# Fitting a helical minibinder to a plasmid stabilisation protein

How do you cover a patch of β-sheet that mixes greasy side chains with exposed backbone and positive charges? Nonpolar groups gain from burial, while polar groups need new partners for the water they lose. That is the problem posed by our target, a plasmid stabilisation system protein from Bacteroidales.

Here is the target: MLSIKWSNRAVKEKSDILRYWVKRNGTETYSEKIEAETDKAINLIVENRLIGEKVKNRDNVRRLTVMHDYAIYYTVIKNNLYILSFWDNRQDPERLEL

And here is our 84-residue starting binder: ETVAERLAKVLEQLEASPEPDEDLLDEFLDLLFDPDAGFGDTEESRALNAAMKRLFERVAERFKDDPEVQQVYSIFLMVVMPPQ

Here is the predicted structure of the unmutated complex.
Amino acid sequence: MLSIKWSNRAVKEKSDILRYWVKRNGTETYSEKIEAETDKAINLIVENRLIGEKVKNRDNVRRLTVMHDYAIYYTVIKNNLYILSFWDNRQDPERLEL
Amino acid sequence: ETVAERLAKVLEQLEASPEPDEDLLDEFLDLLFDPDAGFGDTEESRALNAAMKRLFERVAERFKDDPEVQQVYSIFLMVVMPPQ
């Protein structure tokens, strides 16, 4: 069983995305869907650590797409799953500082 | 004492250690992912982060053949990125 650890960067990135959609839509519905799909994606990683794609030039970092528009960047060390970034794929990938 | 100041102290202990200390590396990771860890963008925060980066560079070079030290260093760099 992996212990899940979110970086403050990843927490902030996800929080900013969720707040953006609540503000734009006036409801929490889409943000709640993002949360649920993120939980599913994390459960998939817990079941199979190699499910995500390798990140170029980062041998121990993988990414798993959430709802096509987002990605979880993660690594596993010992018994811990570290969530490094929650990224909006529609942003310029050169702005992702990994 | 802030989490960032505690991180710096653990790095000093790693630098002083004659060999890579697994318990210190584990403590460093726990602190790095502490919910109260702040790597803000004030001048003071940036100075502390830069000092920690220079210290960890020395640790990483000293233990360049240790894959766990290298992995933790890489994670440190990814997590402590300045806000844009």

Nobody has measured binding here; every structure and outcome is a computed prediction.

At the outset, binder helix 2 lays F33 against the target's strands and pairs E22 and D26 with target K78. Helix 4 packs around target I77 and L84. Each candidate modifies the current lead, and substitutions always refer to the binder.

## 1. G38->T and M78->I

Loop residue G38 grazes target N8. M78, in helix 4, rests against target V61, L84 and L98 and makes a backbone hydrogen bond to R9. On the matter of this pair, predicted binding improves, and we keep both.

I78 preserves those contacts, while T38 has no lasting partner. A less flexible isoleucine may fill the site more cheaply, but we cannot separate the two substitutions.

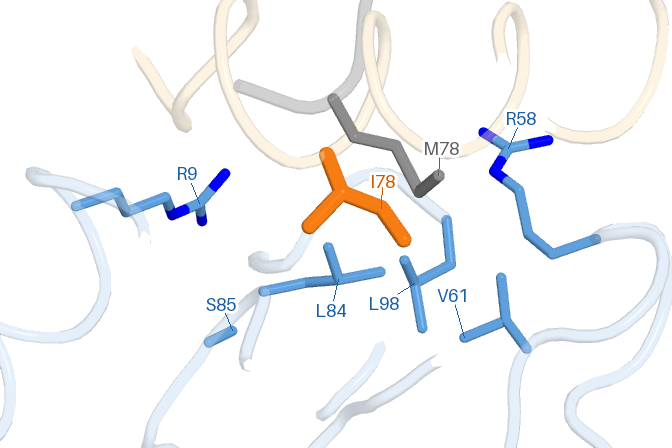
M78->I near target R9, V61, L84 and L98, with the old side chain gray, the new one orange and target residues blue. In every panel, a dashed line is a polar contact in that particular model; some don't hold up in repeat predictions, and the text doesn't count them.

## 2. R6->K

R6, in helix 1, has no stable contact with the target. With lysine there, the binder is predicted to bind as before, so the lead stands. Lysine retains the charge and is equally uninvolved.

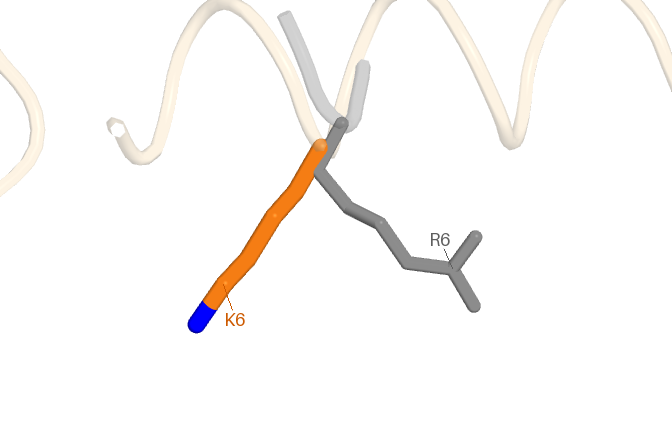
R6->K, with no target residue near enough to draw.

## 3. T38->N

Back in the loop, T38 lacks a target partner. The bottom line on T38->N: predicted binding is unaffected, and we keep threonine. Asparagine finds no partner either, which probably explains it.

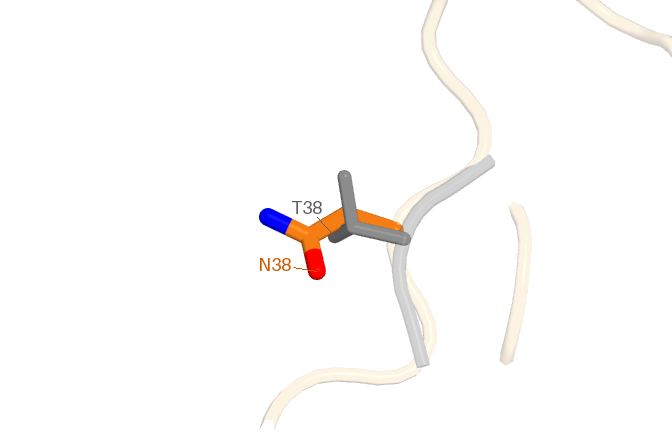
T38->N, with no target residue within drawing range.

## 4. Q71->D

Q71, in helix 4, lies against target N60 and I77, hydrogen-bonding to T75 and the V76 backbone. In terms of predicted binding, Q71->D is neither a gain nor a loss, and the current lead stays.

The shorter aspartate reaches only target N60, where a new hydrogen bond may offset the losses.

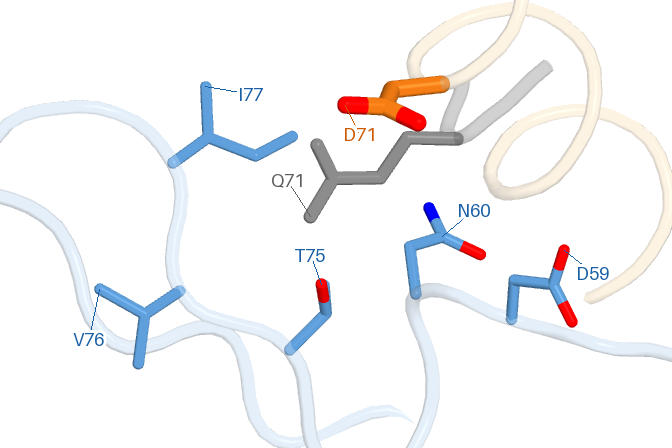
Q71->D among target N60, T75, V76 and I77.

## 5. I78->V

I78 covers target V61, L84 and L98, its backbone bonded to R9. On the matter of I78->V, modelled binding is unaffected, so isoleucine remains.

Valine keeps target R9 and L84 and trades V61 and L98 for R58, while binder P82 meets R9. Apparently a smaller hydrophobic group suffices.

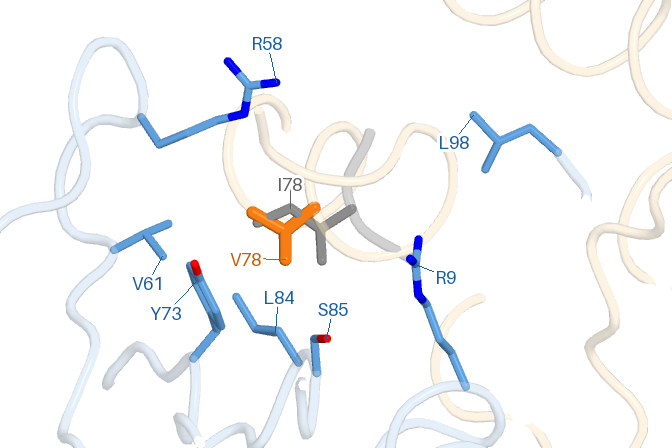
I78->V beside target R9, R58, V61, L84 and L98.

## 6. F33->M and S74->D

F33 sits against target K5, W6, S7 and Y82. S74, in helix 4, skims target R58, D59 and V61. Carrying both substitutions, the binder is expected to bind as before, and we adopt neither.

Methionine keeps the ring's partners, plausibly because it is also large and nonpolar. D74 contacts target R58 and hydrogen-bonds to N60.

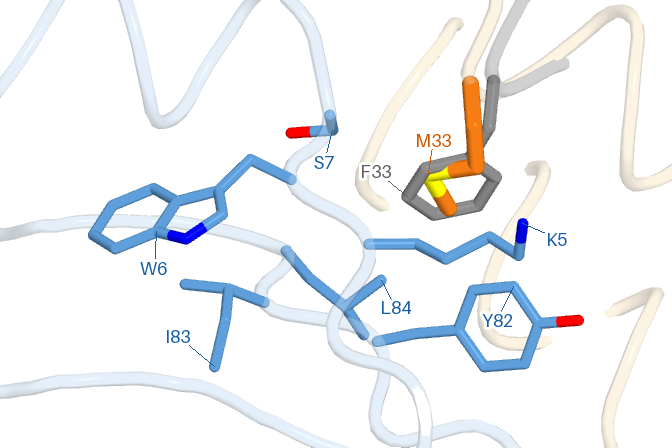
F33->M against target K5, W6, S7 and Y82.

## 7. P82->G

P82, in the tail after helix 4, only brushes target E97. The bottom line on P82->G: greatly improved predicted binding, and a new lead.

Glycine itself hardly reaches target R9, but its neighbours gain. Binder I78 meets target R58, and binder V79 adds packing with target L84 and a backbone hydrogen bond to R9. Meanwhile, binder L29 and I75 leave target I77, and binder D26 loses its salt bridge. Removing proline's ring probably frees the backbone, letting the helix end settle better.

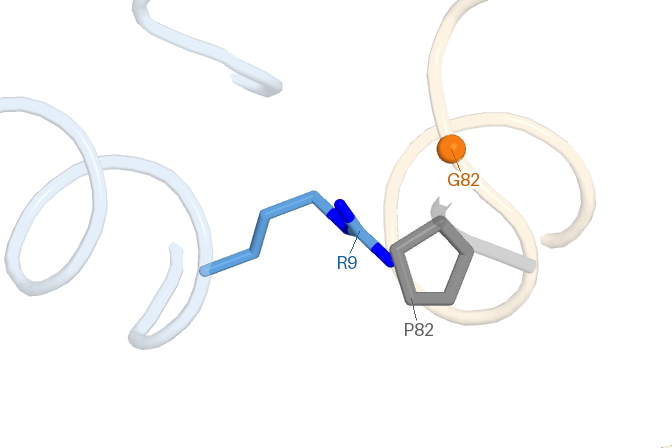
P82->G near target R9, with the old binder overlaid on the new pose.

## 8. L29->I and V80->D

L29, in helix 2, touches target Y82. V80, in helix 4, offers target R9 a backbone hydrogen bond. In terms of predicted binding, this candidate is a large step backward from the current lead, and we drop it.

I29 still touches target Y82, but D80 has no lasting contact. Binder Q70 and S74 also lose contacts with the target's R58–D59 loop, despite gains at target K78 and L98. Aspartate may unsettle the helix end, though this pair alone cannot assign blame.

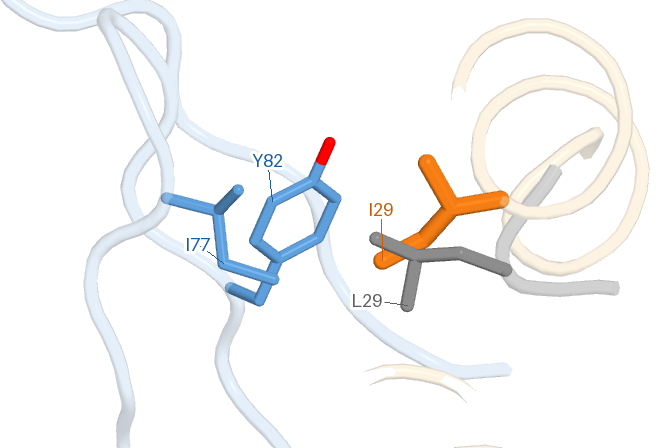
L29->I beside target I77 and Y82.

## 9. L29->I and A37->L

Again L29 starts against target Y82, while loop residue A37 bonds through its backbone to target N8. On the matter of this pair, computed binding is unaffected, and neither goes forward.

Both contacts survive, although binder D34 loses its bond to target N8. Since I29 is tolerated here, V80->D becomes the likelier culprit in the previous candidate.

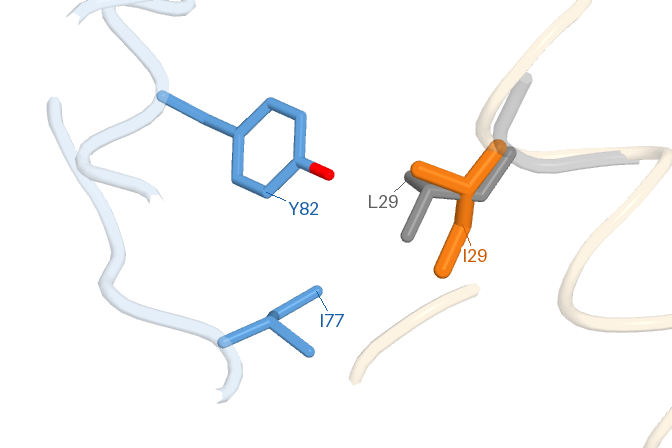
L29->I in this candidate, with target I77 and Y82.

## 10. I75->A

I75, in helix 4, presses against target T75 and L84. With alanine there, the binder is predicted to bind more readily, and this becomes our lead.

Alanine keeps only target L84, but binder L29 regains target I77, and binder D26 recovers its salt bridge to target K78. Less bulk probably lets helix 2 seat more comfortably.

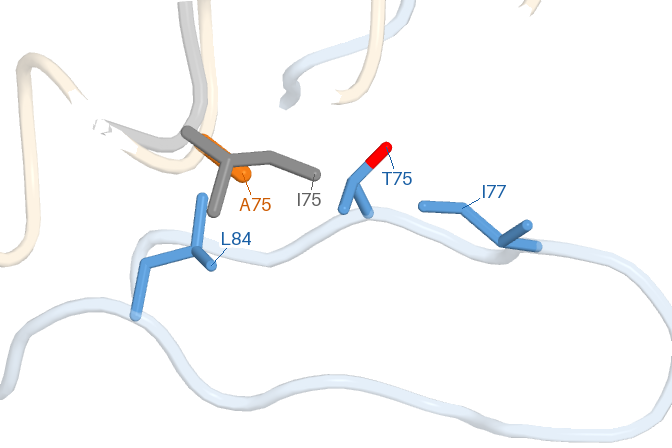
I75->A facing target T75, I77 and L84.

## 11. Q71->D and I78->V

Q71 engages target N60, T75, V76 and I77, while I78 engages target R9, R58, V61 and L84. The bottom line on combining these substitutions: predicted binding is unaffected, and the lead holds.

D71 hydrogen-bonds to target N60 instead of T75 and V76, and V78 releases target V61. Binder A75 and V80 lose their links to target L84 and R9, respectively. A salt bridge from binder E68 to target K78 may help compensate.

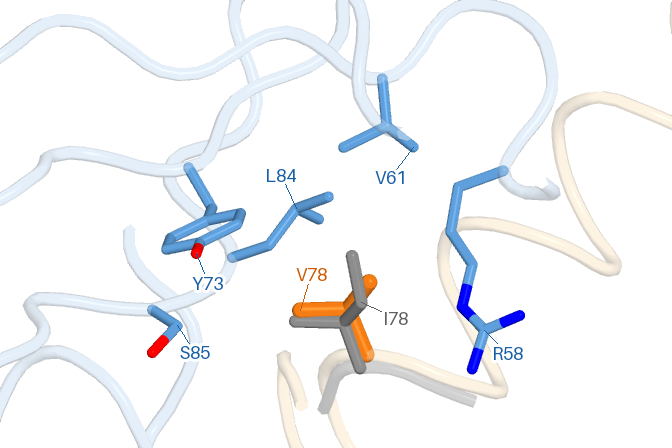
I78->V near target R58, V61 and L84.

## 12. F33->E

F33 now spans target K5, W6, S7, Y82 and L84. In terms of modelled binding, F33->E falls far behind the current lead, and we discard it.

Glutamate retains only target K5, and binder Q71 and V80 lose hydrogen bonds, though some contacts form elsewhere. A carboxylate is costly to strip of water, so it probably cannot cover this patch as phenylalanine or methionine can.

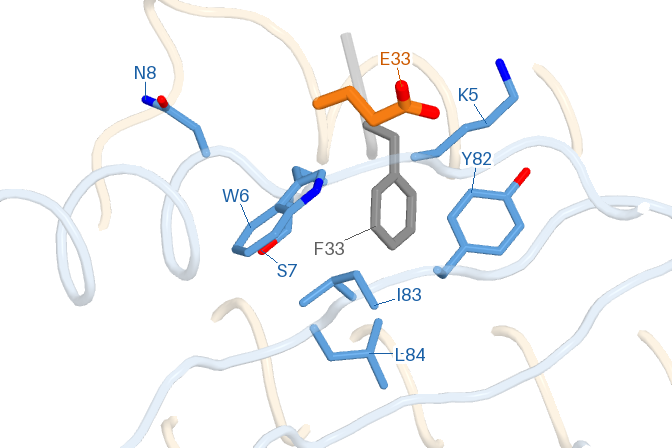
F33->E among target K5, W6, S7, Y82 and L84.

## 13. D36->S

Loop residue D36 lightly touches target N8. Given serine, the binder is expected to bind as before, so aspartate stays. The contact remains marginal, suggesting that this charge contributes little.

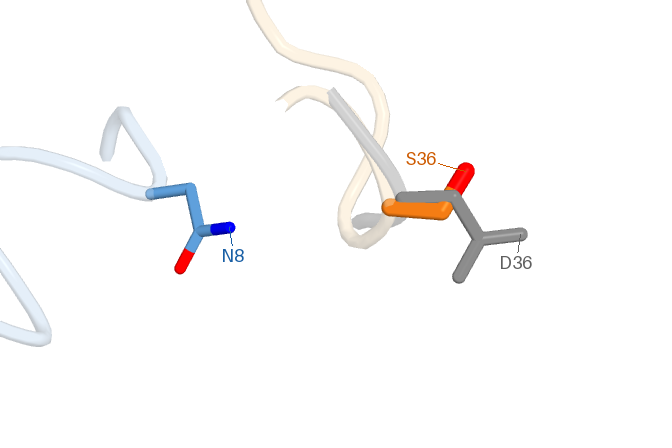
D36->S next to target N8.

## 14. Q71->E

Recall that Q71 packs with target N60 and I77 and hydrogen-bonds to T75 and V76. On the matter of Q71->E, predicted binding is unaffected, and we retain glutamine.

Glutamate preserves the packing without those hydrogen bonds. As in candidate 11, binder E68 pairs with target K78, perhaps balancing the loss.

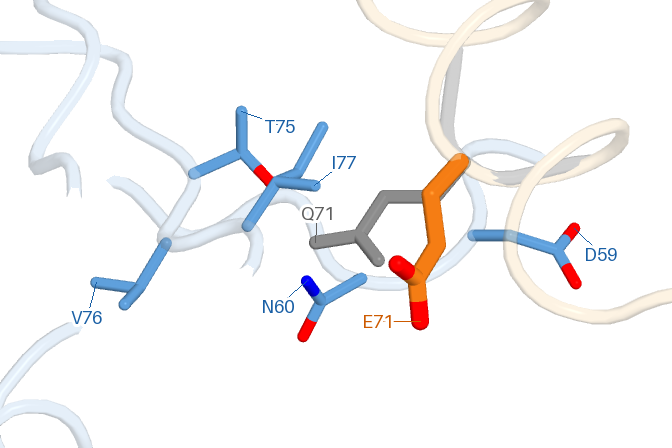
Q71->E beside target N60, T75, V76 and I77.

## 15. D34->I and G82->R

Both sit in loops, D34 grazing target N8 and G82 grazing target R9. The bottom line on this pair: poorer predicted binding, so we keep neither.

I34 remains peripheral. R82 forms a salt bridge with target E13, hydrogen-bonds to R9 and S85, and touches L96. Yet it brings positive charge close to target R9, and binder Q70 and S74 shift from target R58 and D59 to N60. Repulsion or lost flexibility may outweigh the added contacts, but neither substitution is tested alone.

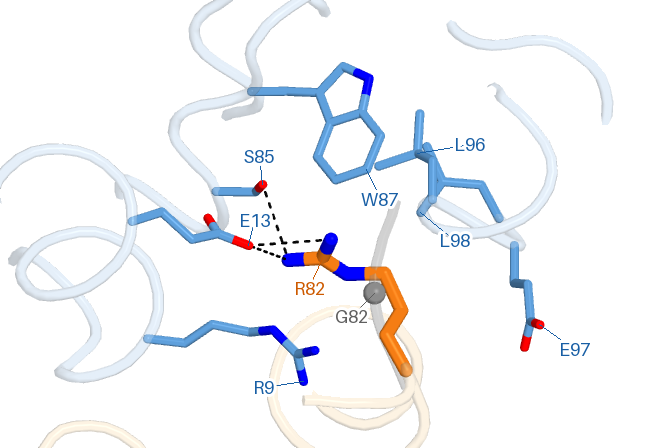
G82->R among target R9, E13, S85 and L96.

## 16. D36->Y

We return to D36 and its glancing contact with target N8. In terms of computed binding, D36->Y is level with the current lead, which stays. Even tyrosine scarcely engages the target, so this side chain probably faces mostly water.

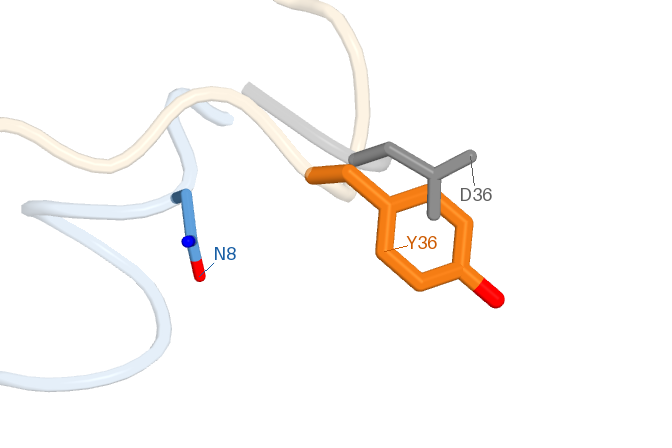
D36->Y next to target N8.

## 17. Q71->L

Once more, Q71 touches target N60 and I77 and hydrogen-bonds to T75 and V76. With leucine, the binder is predicted to bind less readily, and glutamine remains.

Leucine keeps the packing but loses the hydrogen bonds, and binder A75 leaves target L84. Aspartate and glutamate give up those bonds without penalty, so the likelier problem is a nonpolar group in partly polar surroundings.

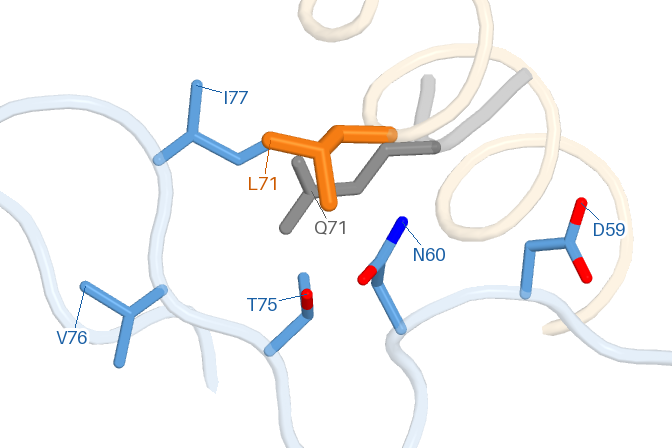
Q71->L among target N60, T75, V76 and I77.

## What this target wants

The best design is candidate 10, carrying G38->T, I75->A, M78->I and P82->G: ETVAERLAKVLEQLEASPEPDEDLLDEFLDLLFDPDATFGDTEESRALNAAMKRLFERVAERFKDDPEVQQVYSAFLIVVMGPQ

Its interface is modelled with confidence, and its predicted binding is far better than the starting design's.

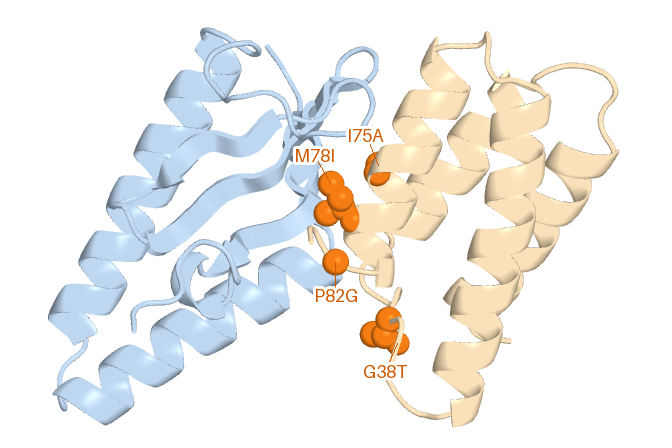
The final complex, with the target pale blue, the binder pale orange and substituted side chains as orange spheres.

On binder helix 2, the predictions favor a large nonpolar side chain at 33, supported by an aliphatic one at 29, with acids at 22 and 26 facing target K78. The following loop holds target N8 through its backbone and tolerates the changes tried at 36 to 38.

On helix 4, they favor a polar residue at 71, a small one at 75 and a branched hydrophobic one at 78. The backbone of binder residues 78 to 80 engages target R9, apparently helped by glycine at 82.

They argue against glutamate at 33 and leucine at 71 and, less certainly, aspartate at 80 and arginine at 82. Where these models let us credit a single substitution with a gain, it comes from a smaller residue that seems to let its neighbours fit.